The target is copper resistance protein C from Dyella.

Target sequence: MSLRHHFGTFLIAAACTVASLSASAHAILIDSTPKLNDTVSAGHVDMVFTYNSKIDQHRSRIVLVKEDKSETVLTIAANNTKPNELDTHADLTPGTYTIRWQALALDGHITRGDVPFTVTP

Starting binder sequence: SEAERRAEIQREIAITKQAISTLVAMLDFVRLLQREAAEEGAPQAERDEYDFQERAIDDAIERLLNRAWSLEDQLQ

Computed backbone of the complex, before any changes:
């Protein structure tokens, strides 16, 4: 058995060990409009979700959850100048809402979160 | 039990996330092959095969993202 075979076996075991210890903290939401627990005016609401790293804007998801728990998937606009942001919008009547988001980081990790907010007349 | 149900769902989420990560890496590699084939003027059959692989991997990623979303909803 040559040294190369033992060296190769050791590297594979080390890679598996490192993979087992990997942390999954990619694509953290660092700012949003509406902000957490914000109050905004009814009508056309522009929304921006800002992450600490680049995200796949096409494969990420923004869902609007209404008071009656119904869900609407919002359309995300591509933003080539700010690849760490998800831009969307909705026409909202007064009420309590939650944005549920799922971001896909460019390395394939997904993260999720919620942003509750209120809409007033 | 509820604890057993939640543990099974969490296990499925982990598997799904790992599959997504793997497929994203595979998609990056296929896109590299597409670029090289285009630059070298490779035969159309070769370029069509890479395009087919890209579409298949992209569809699989989308299905797994939807599955991940659904699985997380079951933990709410």
């Amino acid at each position: 058995m040559s040294l190369r075979h033992h060296f190769g076996t050791f590297l594979i075991a080390a890679a598996c060990t490192v993979a087992s210890l990997s942390a999954s903290a990619h694509a953290i939401l660092i700012d949003s409009t509406p902000k957490l627990n914000d109050t905004v005016s009814a009508g056309h609401v522009d929304m921006v979700f800002t992450y600490n790293s680049k995200i796949d804007q096409h494969r990420s998801r923004i869902v609007l959850v209404k008071e009656d728990k119904s869900e609407t998937v919002l359309t995300i606009a591509a933003n080539n100048t700010k690849p760490n942001e998800l831009d969307t919008h909705a026409d909202l009547t007064p009420g309590t809402y939650t944005i549920r988001w799922q971001a896909l980081a460019l390395d394939g990790h997904i993260t999720r979160g919620d942003v509750p907010f209120t809409v007033t007349p | 039990s509820e604890a057993e149900r939640r543990a099974e769902i969490q296990r499925e989420i982990a598997i799904t996330k790992q599959a997504i990560s793997t497929l994203v890496a595979m998609l990056d590699f296929v896109r590299l092959l597409q670029r090289e084939a285009a630059e070298e003027g490779a035969p159309q059959a070769e370029r069509d095969e890479y395009d087919f692989q890209e579409r298949a991997i992209d569809d699989a990623i989308e299905r797994l993202l939807n599955r991940a979303w659904s699985l997380e909803d079951q933990l709410q």

All structures and binding changes described here were predicted by a computational model, and none was measured.

In terms of predicted binding, S21Y with W69E was a large step backward from the starting design, which remained the template. Trp69, on the binder's second helix, had lain against the target's Arg61, Val63, Arg100, Gln102 and Arg112, while Ser21, on the first helix, had only grazed target Asp107 and Gly108. The variant could not be placed reliably. Glutamate probably could not replace the broad indole ring, even among arginines, although the bulky tyrosine may also have contributed.

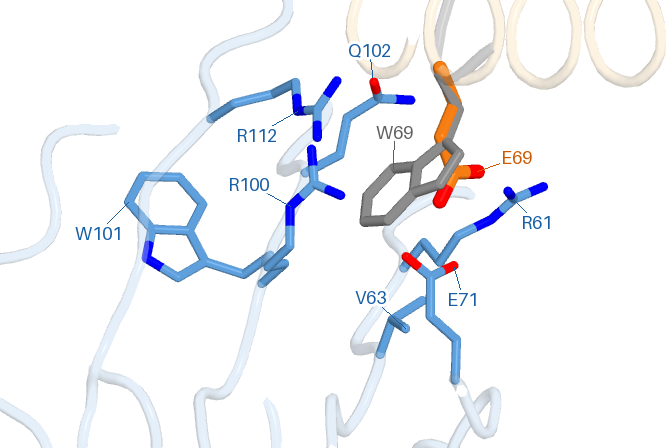
W69E laid onto the template's pose near target Arg61, Val63, Arg100 and Gln102, with the old side chain gray, the new one orange and target residues blue. In every panel, a dashed line is a polar contact in that particular model; the text counts only contacts that most of the models share.

The variant carrying N66D and D73V was predicted to bind about as well as the template. On the second helix, Asp66 turned a hydrogen bond with target Arg61 into a salt bridge. Val73 gave up a salt bridge to target Arg100 but also removed a negative charge near target Glu71. The binder shifted, pairing its Glu62 with target Arg59. These gains and losses may have cancelled, and neither substitution was kept.

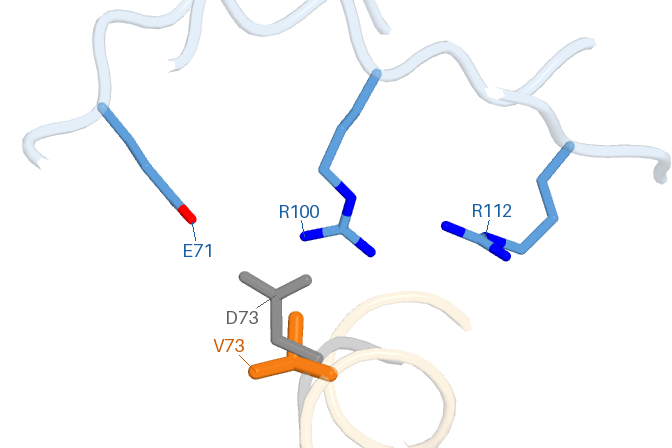
D73V with target Glu71, Arg100 and Arg112.

Following R31W, the binder was expected to hold the target less tightly than the template did. Arg31, on the first helix, had sat near target Arg59, so removing its charge might have seemed helpful. Yet no dependable bound structure emerged, and the old contact did not explain the loss. Arg31 stayed.

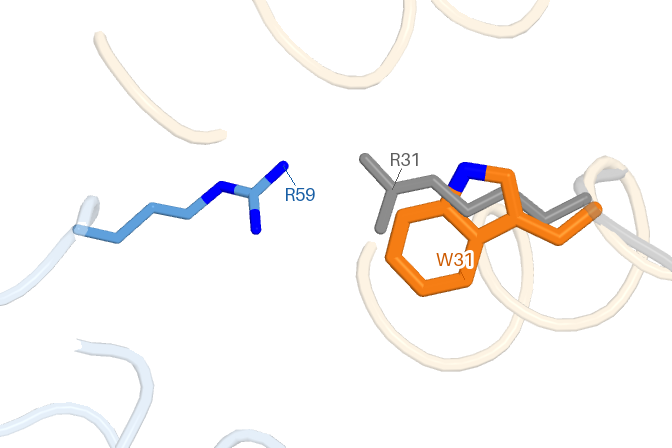
R31W laid onto the template's pose beside target Arg59.

For modelled binding, A68G was a step backward and was dropped. Ala68, on the second helix, had only brushed target Gln102, Ile110 and Arg112, and the variant's placement was uncertain. With so little contact to lose, a plausible cause was glycine's flexibility, which could have loosened the helix right beside the binder's Trp69.

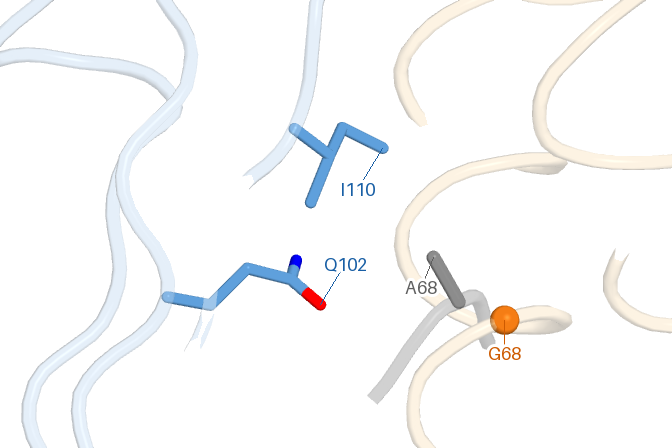
A68G with target Gln102 and Ile110.

Against the template, the variant combining V24Q and D58S was predicted to bind far more weakly. Val24, on the first helix, had rested on target Gly108, and Asp58, on the second, had formed a salt bridge with target Arg59. The variant had no trustworthy pose and was discarded. Because a nonpolar contact and a charge pair were altered together, their shares of the loss could not be separated.

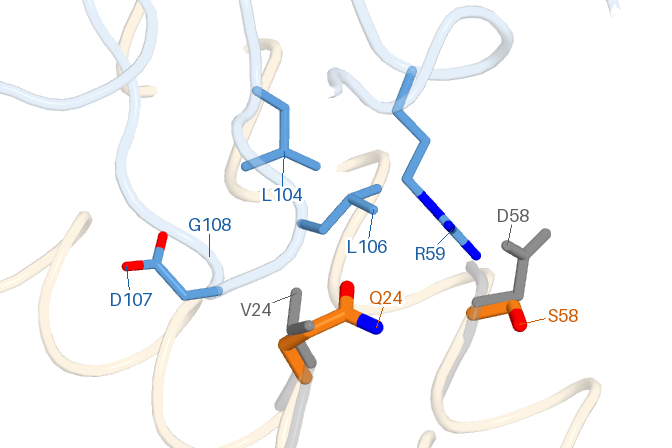
V24Q and D58S laid onto the template's pose near target Arg59, Leu104 and Gly108.

Following E72N, the binder was predicted to grip the target more tightly, and this variant became the template. Near the end of the second helix, both the old glutamate and the new asparagine leaned against target Arg112, so the contacts offered no clear explanation. Glu72 had not formed a salt bridge there, however, and a shorter, neutral side chain may simply have fitted more comfortably.

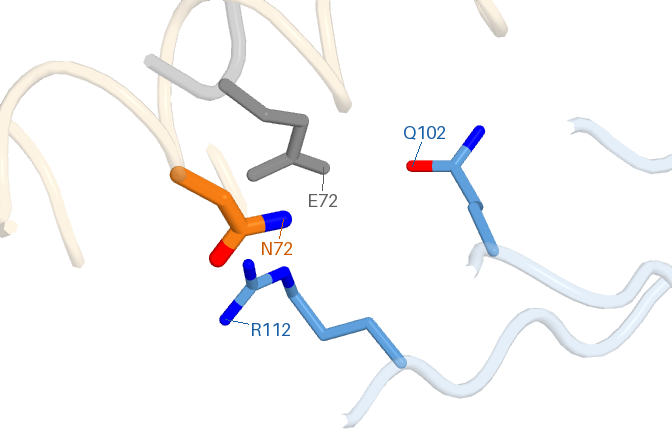
E72N with target Gln102 and Arg112.

In terms of computed binding, Y50L with W69L was a large setback, and the template stood. Tyr50, on the second helix, had lain against target Arg4, and Trp69 against target Arg61, Val63, Arg100, Trp101 and Gln102. No reliable complex was found for the variant. Leucine is hydrophobic but lacks the flat aromatic face that suits arginine. Both variants that replaced Trp69 fared badly, which suggested that its ring mattered, though neither changed it alone.

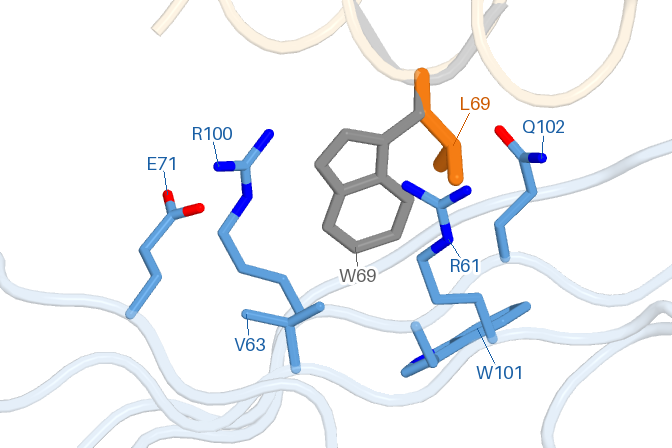
W69L laid onto the template's pose among target Arg61, Val63, Arg100, Trp101 and Gln102.

The L33W variant and the template came out about equal in predicted binding. Leu33, on the first helix, had scarcely reached target Arg4, whereas tryptophan spread across Arg4, Gly8 and Ile12 in the target's N-terminal helix. The added contact brought no evident benefit, perhaps because this patch contributed little, and Leu33 was retained.

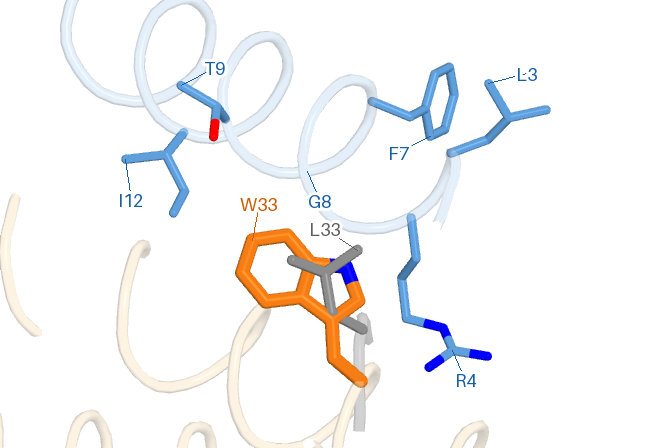
L33W with target Arg4, Phe7, Gly8 and Ile12.

Following V24N, the design was expected to bind far less tightly than the template, so valine stayed. The binder's Val24 had sat against target Gly108, and the variant could not be positioned with confidence. Glycine leaves its backbone open to close packing, and a polar amide there would probably have shed water without finding good hydrogen bonds. The same reasoning fitted the earlier variant containing V24Q, but here a change at position 24 was enough by itself.

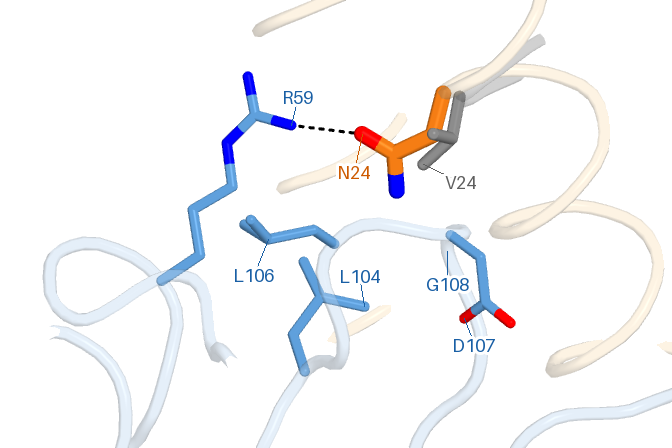
V24N with target Leu104, Leu106, Asp107 and Gly108.

For predicted binding, V30W was neither a gain nor a loss, and it was not adopted. Val30, on the first helix, had made no consistent contact, while tryptophan reached target Ile12. As at binder position 33, a large ring found room against the target's N-terminal helix without any apparent reward.

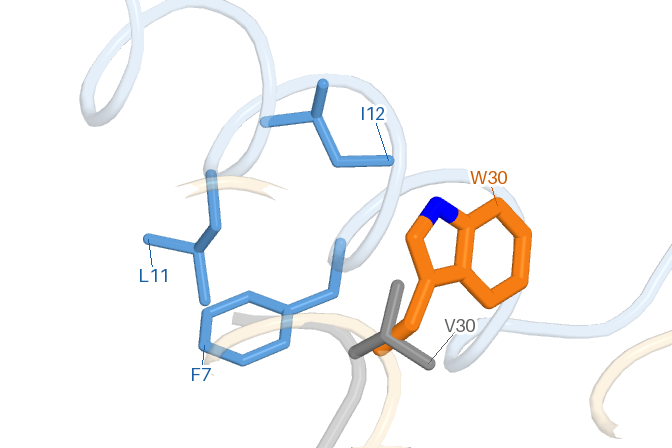
V30W with target Phe7, Leu11 and Ile12.

Compared with the template, the variant bearing I61E and Q76V bound far more weakly in the model and was set aside. Ile61, on the second helix, had lightly touched target Arg59, and the binder's terminal Gln76 had skimmed target Arg100, Arg112 and Asp114. These faint contacts explained little, and the variant lacked a credible pose. One possibility was that a charge at position 61 disturbed packing between the binder's own helices, but Q76V could not be excluded.

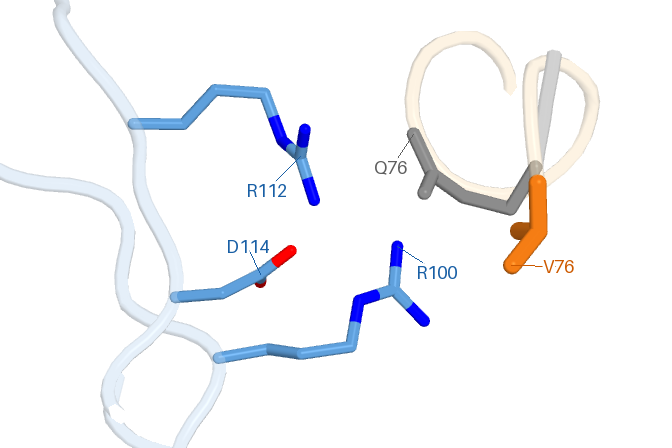
Q76V laid onto the template's pose near target Arg100, Arg112 and Asp114.

With K17E, the binder was predicted to hold the target more tightly. Lys17, on the first helix, had rested against target Ile110. Glutamate preserved that contact and added a salt bridge to target Arg112, while the binder's Leu65 also came against Ile110. The charge reversal probably helped because it complemented the arginine while leaving enough aliphatic chain for the isoleucine. The new template carried K17E and E72N.

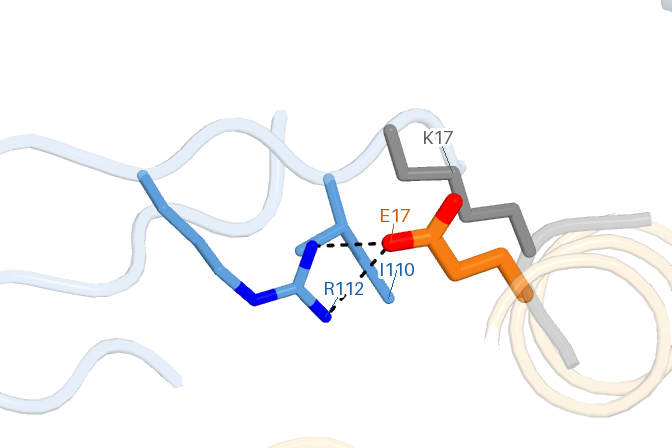
K17E with target Ile110 and Arg112.

In terms of expected binding, L27P with D73H was a long step backward, and neither was kept. Leu27 had grazed target Arg59, whereas proline made no stable contact. His73 lost the salt bridge to target Arg100 and instead hydrogen-bonded to target Glu71. The binder moved, bringing its Ile61 onto target Arg59 and its Arg31 away from it. Proline lacks the backbone NH that a helix needs and may have distorted the first helix, although the lost salt bridge could have contributed.

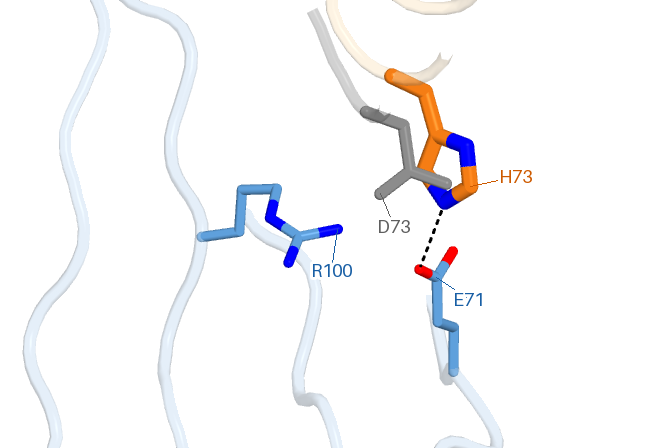
D73H with target Glu71 and Arg100.

Set beside the template, the variant with E12Q and A68L had about the same predicted binding and was not carried forward. Position 12, on the first helix, made no lasting contact in either form. Leu68 settled against target Gln102 and Ile110, and Asn72 gained a hydrogen bond to target Arg112. Meanwhile, the binder's Leu65 lost contact with target Ile110, as did Gln76 with target Arg100. Leucine, which favors helices as glycine does not, seemed to redistribute the packing without improving it.

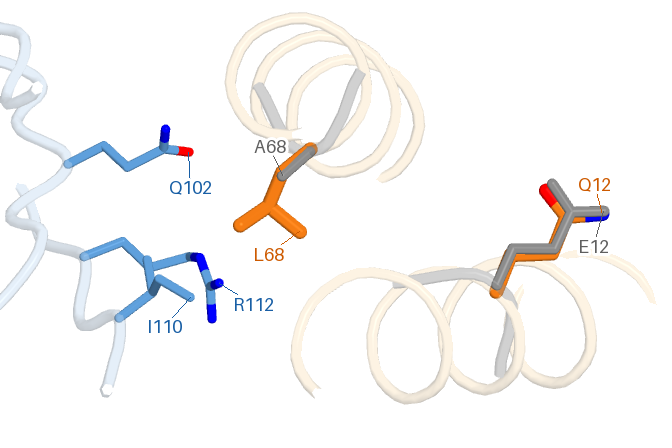
A68L and E12Q with target Gln102, Ile110 and Arg112.

Following S21V and D28K, the design was predicted to bind more tightly, and both first-helix substitutions joined the template. Ser21 had hydrogen-bonded to the backbone of target Gly108, whereas valine lay against target His109. Asp28 had made no regular contact, but lysine reached the backbone of target Leu106 with a hydrogen bond. The binder's Val24 also gained contact with target Asp107, while its Ile20 left target Ile110. A compact nonpolar group and a long, positive donor plausibly suited this turn with its acidic residue, but neither was tested alone.

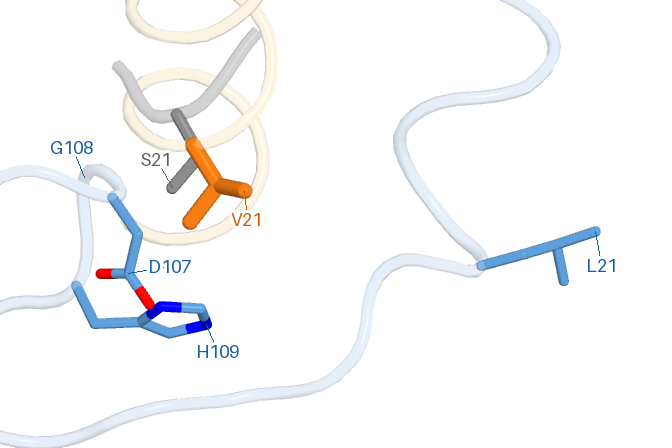
S21V with target Asp107, Gly108 and His109.

In modelled binding, A25G with E62M was neither an advance nor a retreat, leaving the template unchanged. Position 25, on the first helix, had no consistent target contact before or after. Met62, on the second, lay along target Arg59, which glutamate had hardly reached, and the binder's Val30, Leu33 and Gln53 gained contact with target Phe7. Either the extra packing was worth little, or glycine's cost to the helix may have offset it.

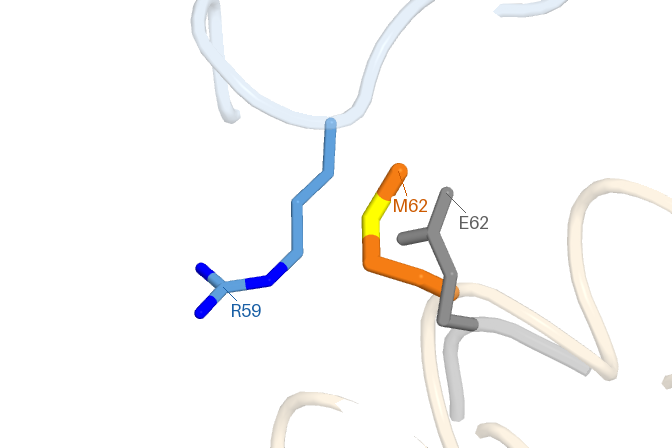
E62M with target Arg59.

The variant with N66D alone was computed to bind about as tightly as the template, so Asn66 stayed. Its hydrogen bond to target Arg61 again became a salt bridge, while the binder's Glu46 stopped packing against target Arg4. This matched the earlier result with D73V present. A salt bridge need not outperform a hydrogen bond, because charged groups pay more to give up water.

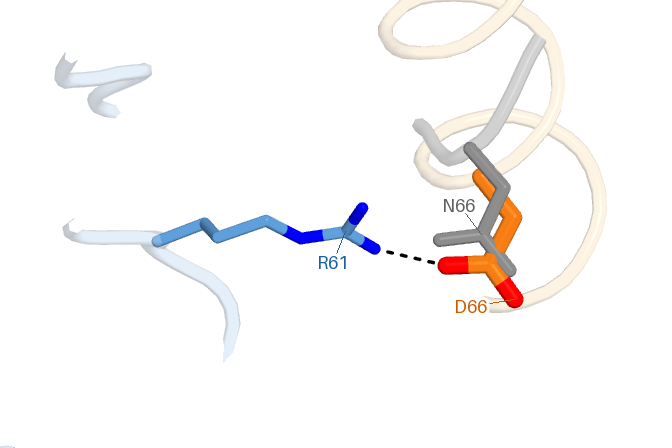
N66D with target Arg61.

Following M26Q, the binder was expected to hold the target less tightly, and the substitution was rejected. Met26, on the first helix, had nestled against target Ile12 and Cys16. Glutamine kept neither contact, and the packing of binder Glu46 against target Arg4 also lapsed. Since that second loss had accompanied N66D without evident harm, the likelier cause was a polar amide facing a nonpolar patch.

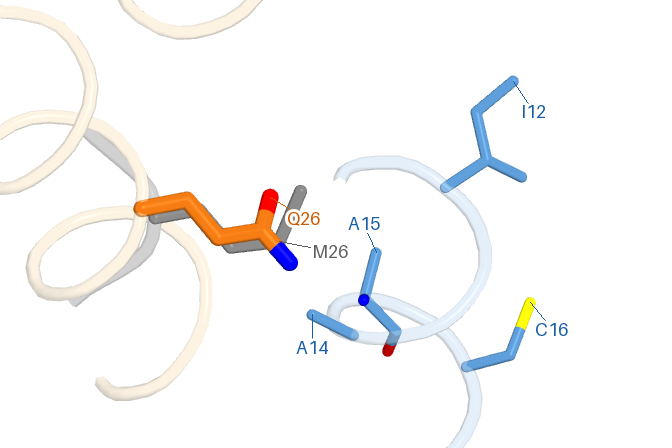
M26Q with target Ile12, Ala15 and Cys16.

The best design overall carried K17E, S21V, D28K and E72N. It was predicted to bind far better than the starting design, and its interface was modelled with confidence.

Final binder sequence: SEAERRAEIQREIAITEQAIVTLVAMLKFVRLLQREAAEEGAPQAERDEYDFQERAIDDAIERLLNRAWSLNDQLQ

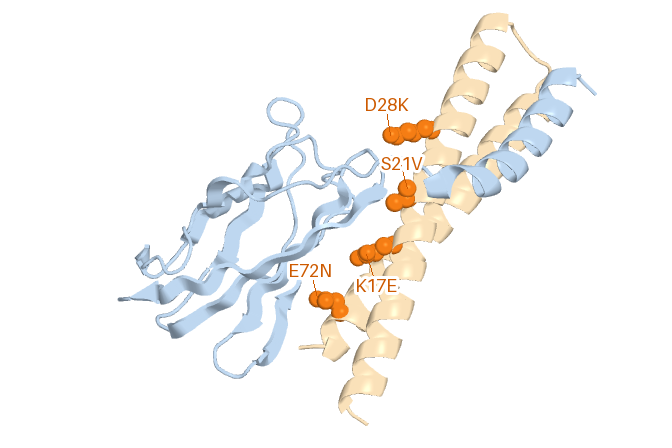
The whole final complex, with the target pale blue, the binder pale orange and the side chains that differ from the start as orange spheres.

On the binder's first helix, the predictions favored a close fit to the target's Leu106 to Arg112 segment. That meant glutamate at position 17 to meet target Ile110 and Arg112, and a compact nonpolar residue at 24 against target Asp107 and Gly108. Valine at 21 and lysine at 28 were favored as a pair, facing target His109 and the Leu106 backbone. Position 26 did better with hydrophobic methionine against target Ile12 and Cys16.

On the second helix, the predictions favored asparagine over glutamate at 72 and a helix-forming residue at 68. They also supported keeping Trp69 on the target's arginine-rich strands, Tyr50 against target Arg4, Asp58 paired with target Arg59, and a nonpolar Ile61, although that evidence came only from double substitutions. The binder's Leu65 lay against target Arg59 and Leu104 but was never varied.

The predictions disfavored polar amides at binder positions 24 and 26, tryptophan at 31, glycine at 68 and probably proline at 27. Larger side chains at 30, 33, 62 or 68 and a salt bridge at 66 brought no predicted gain in the variants tried, so an added contact alone was a poor guide to improvement.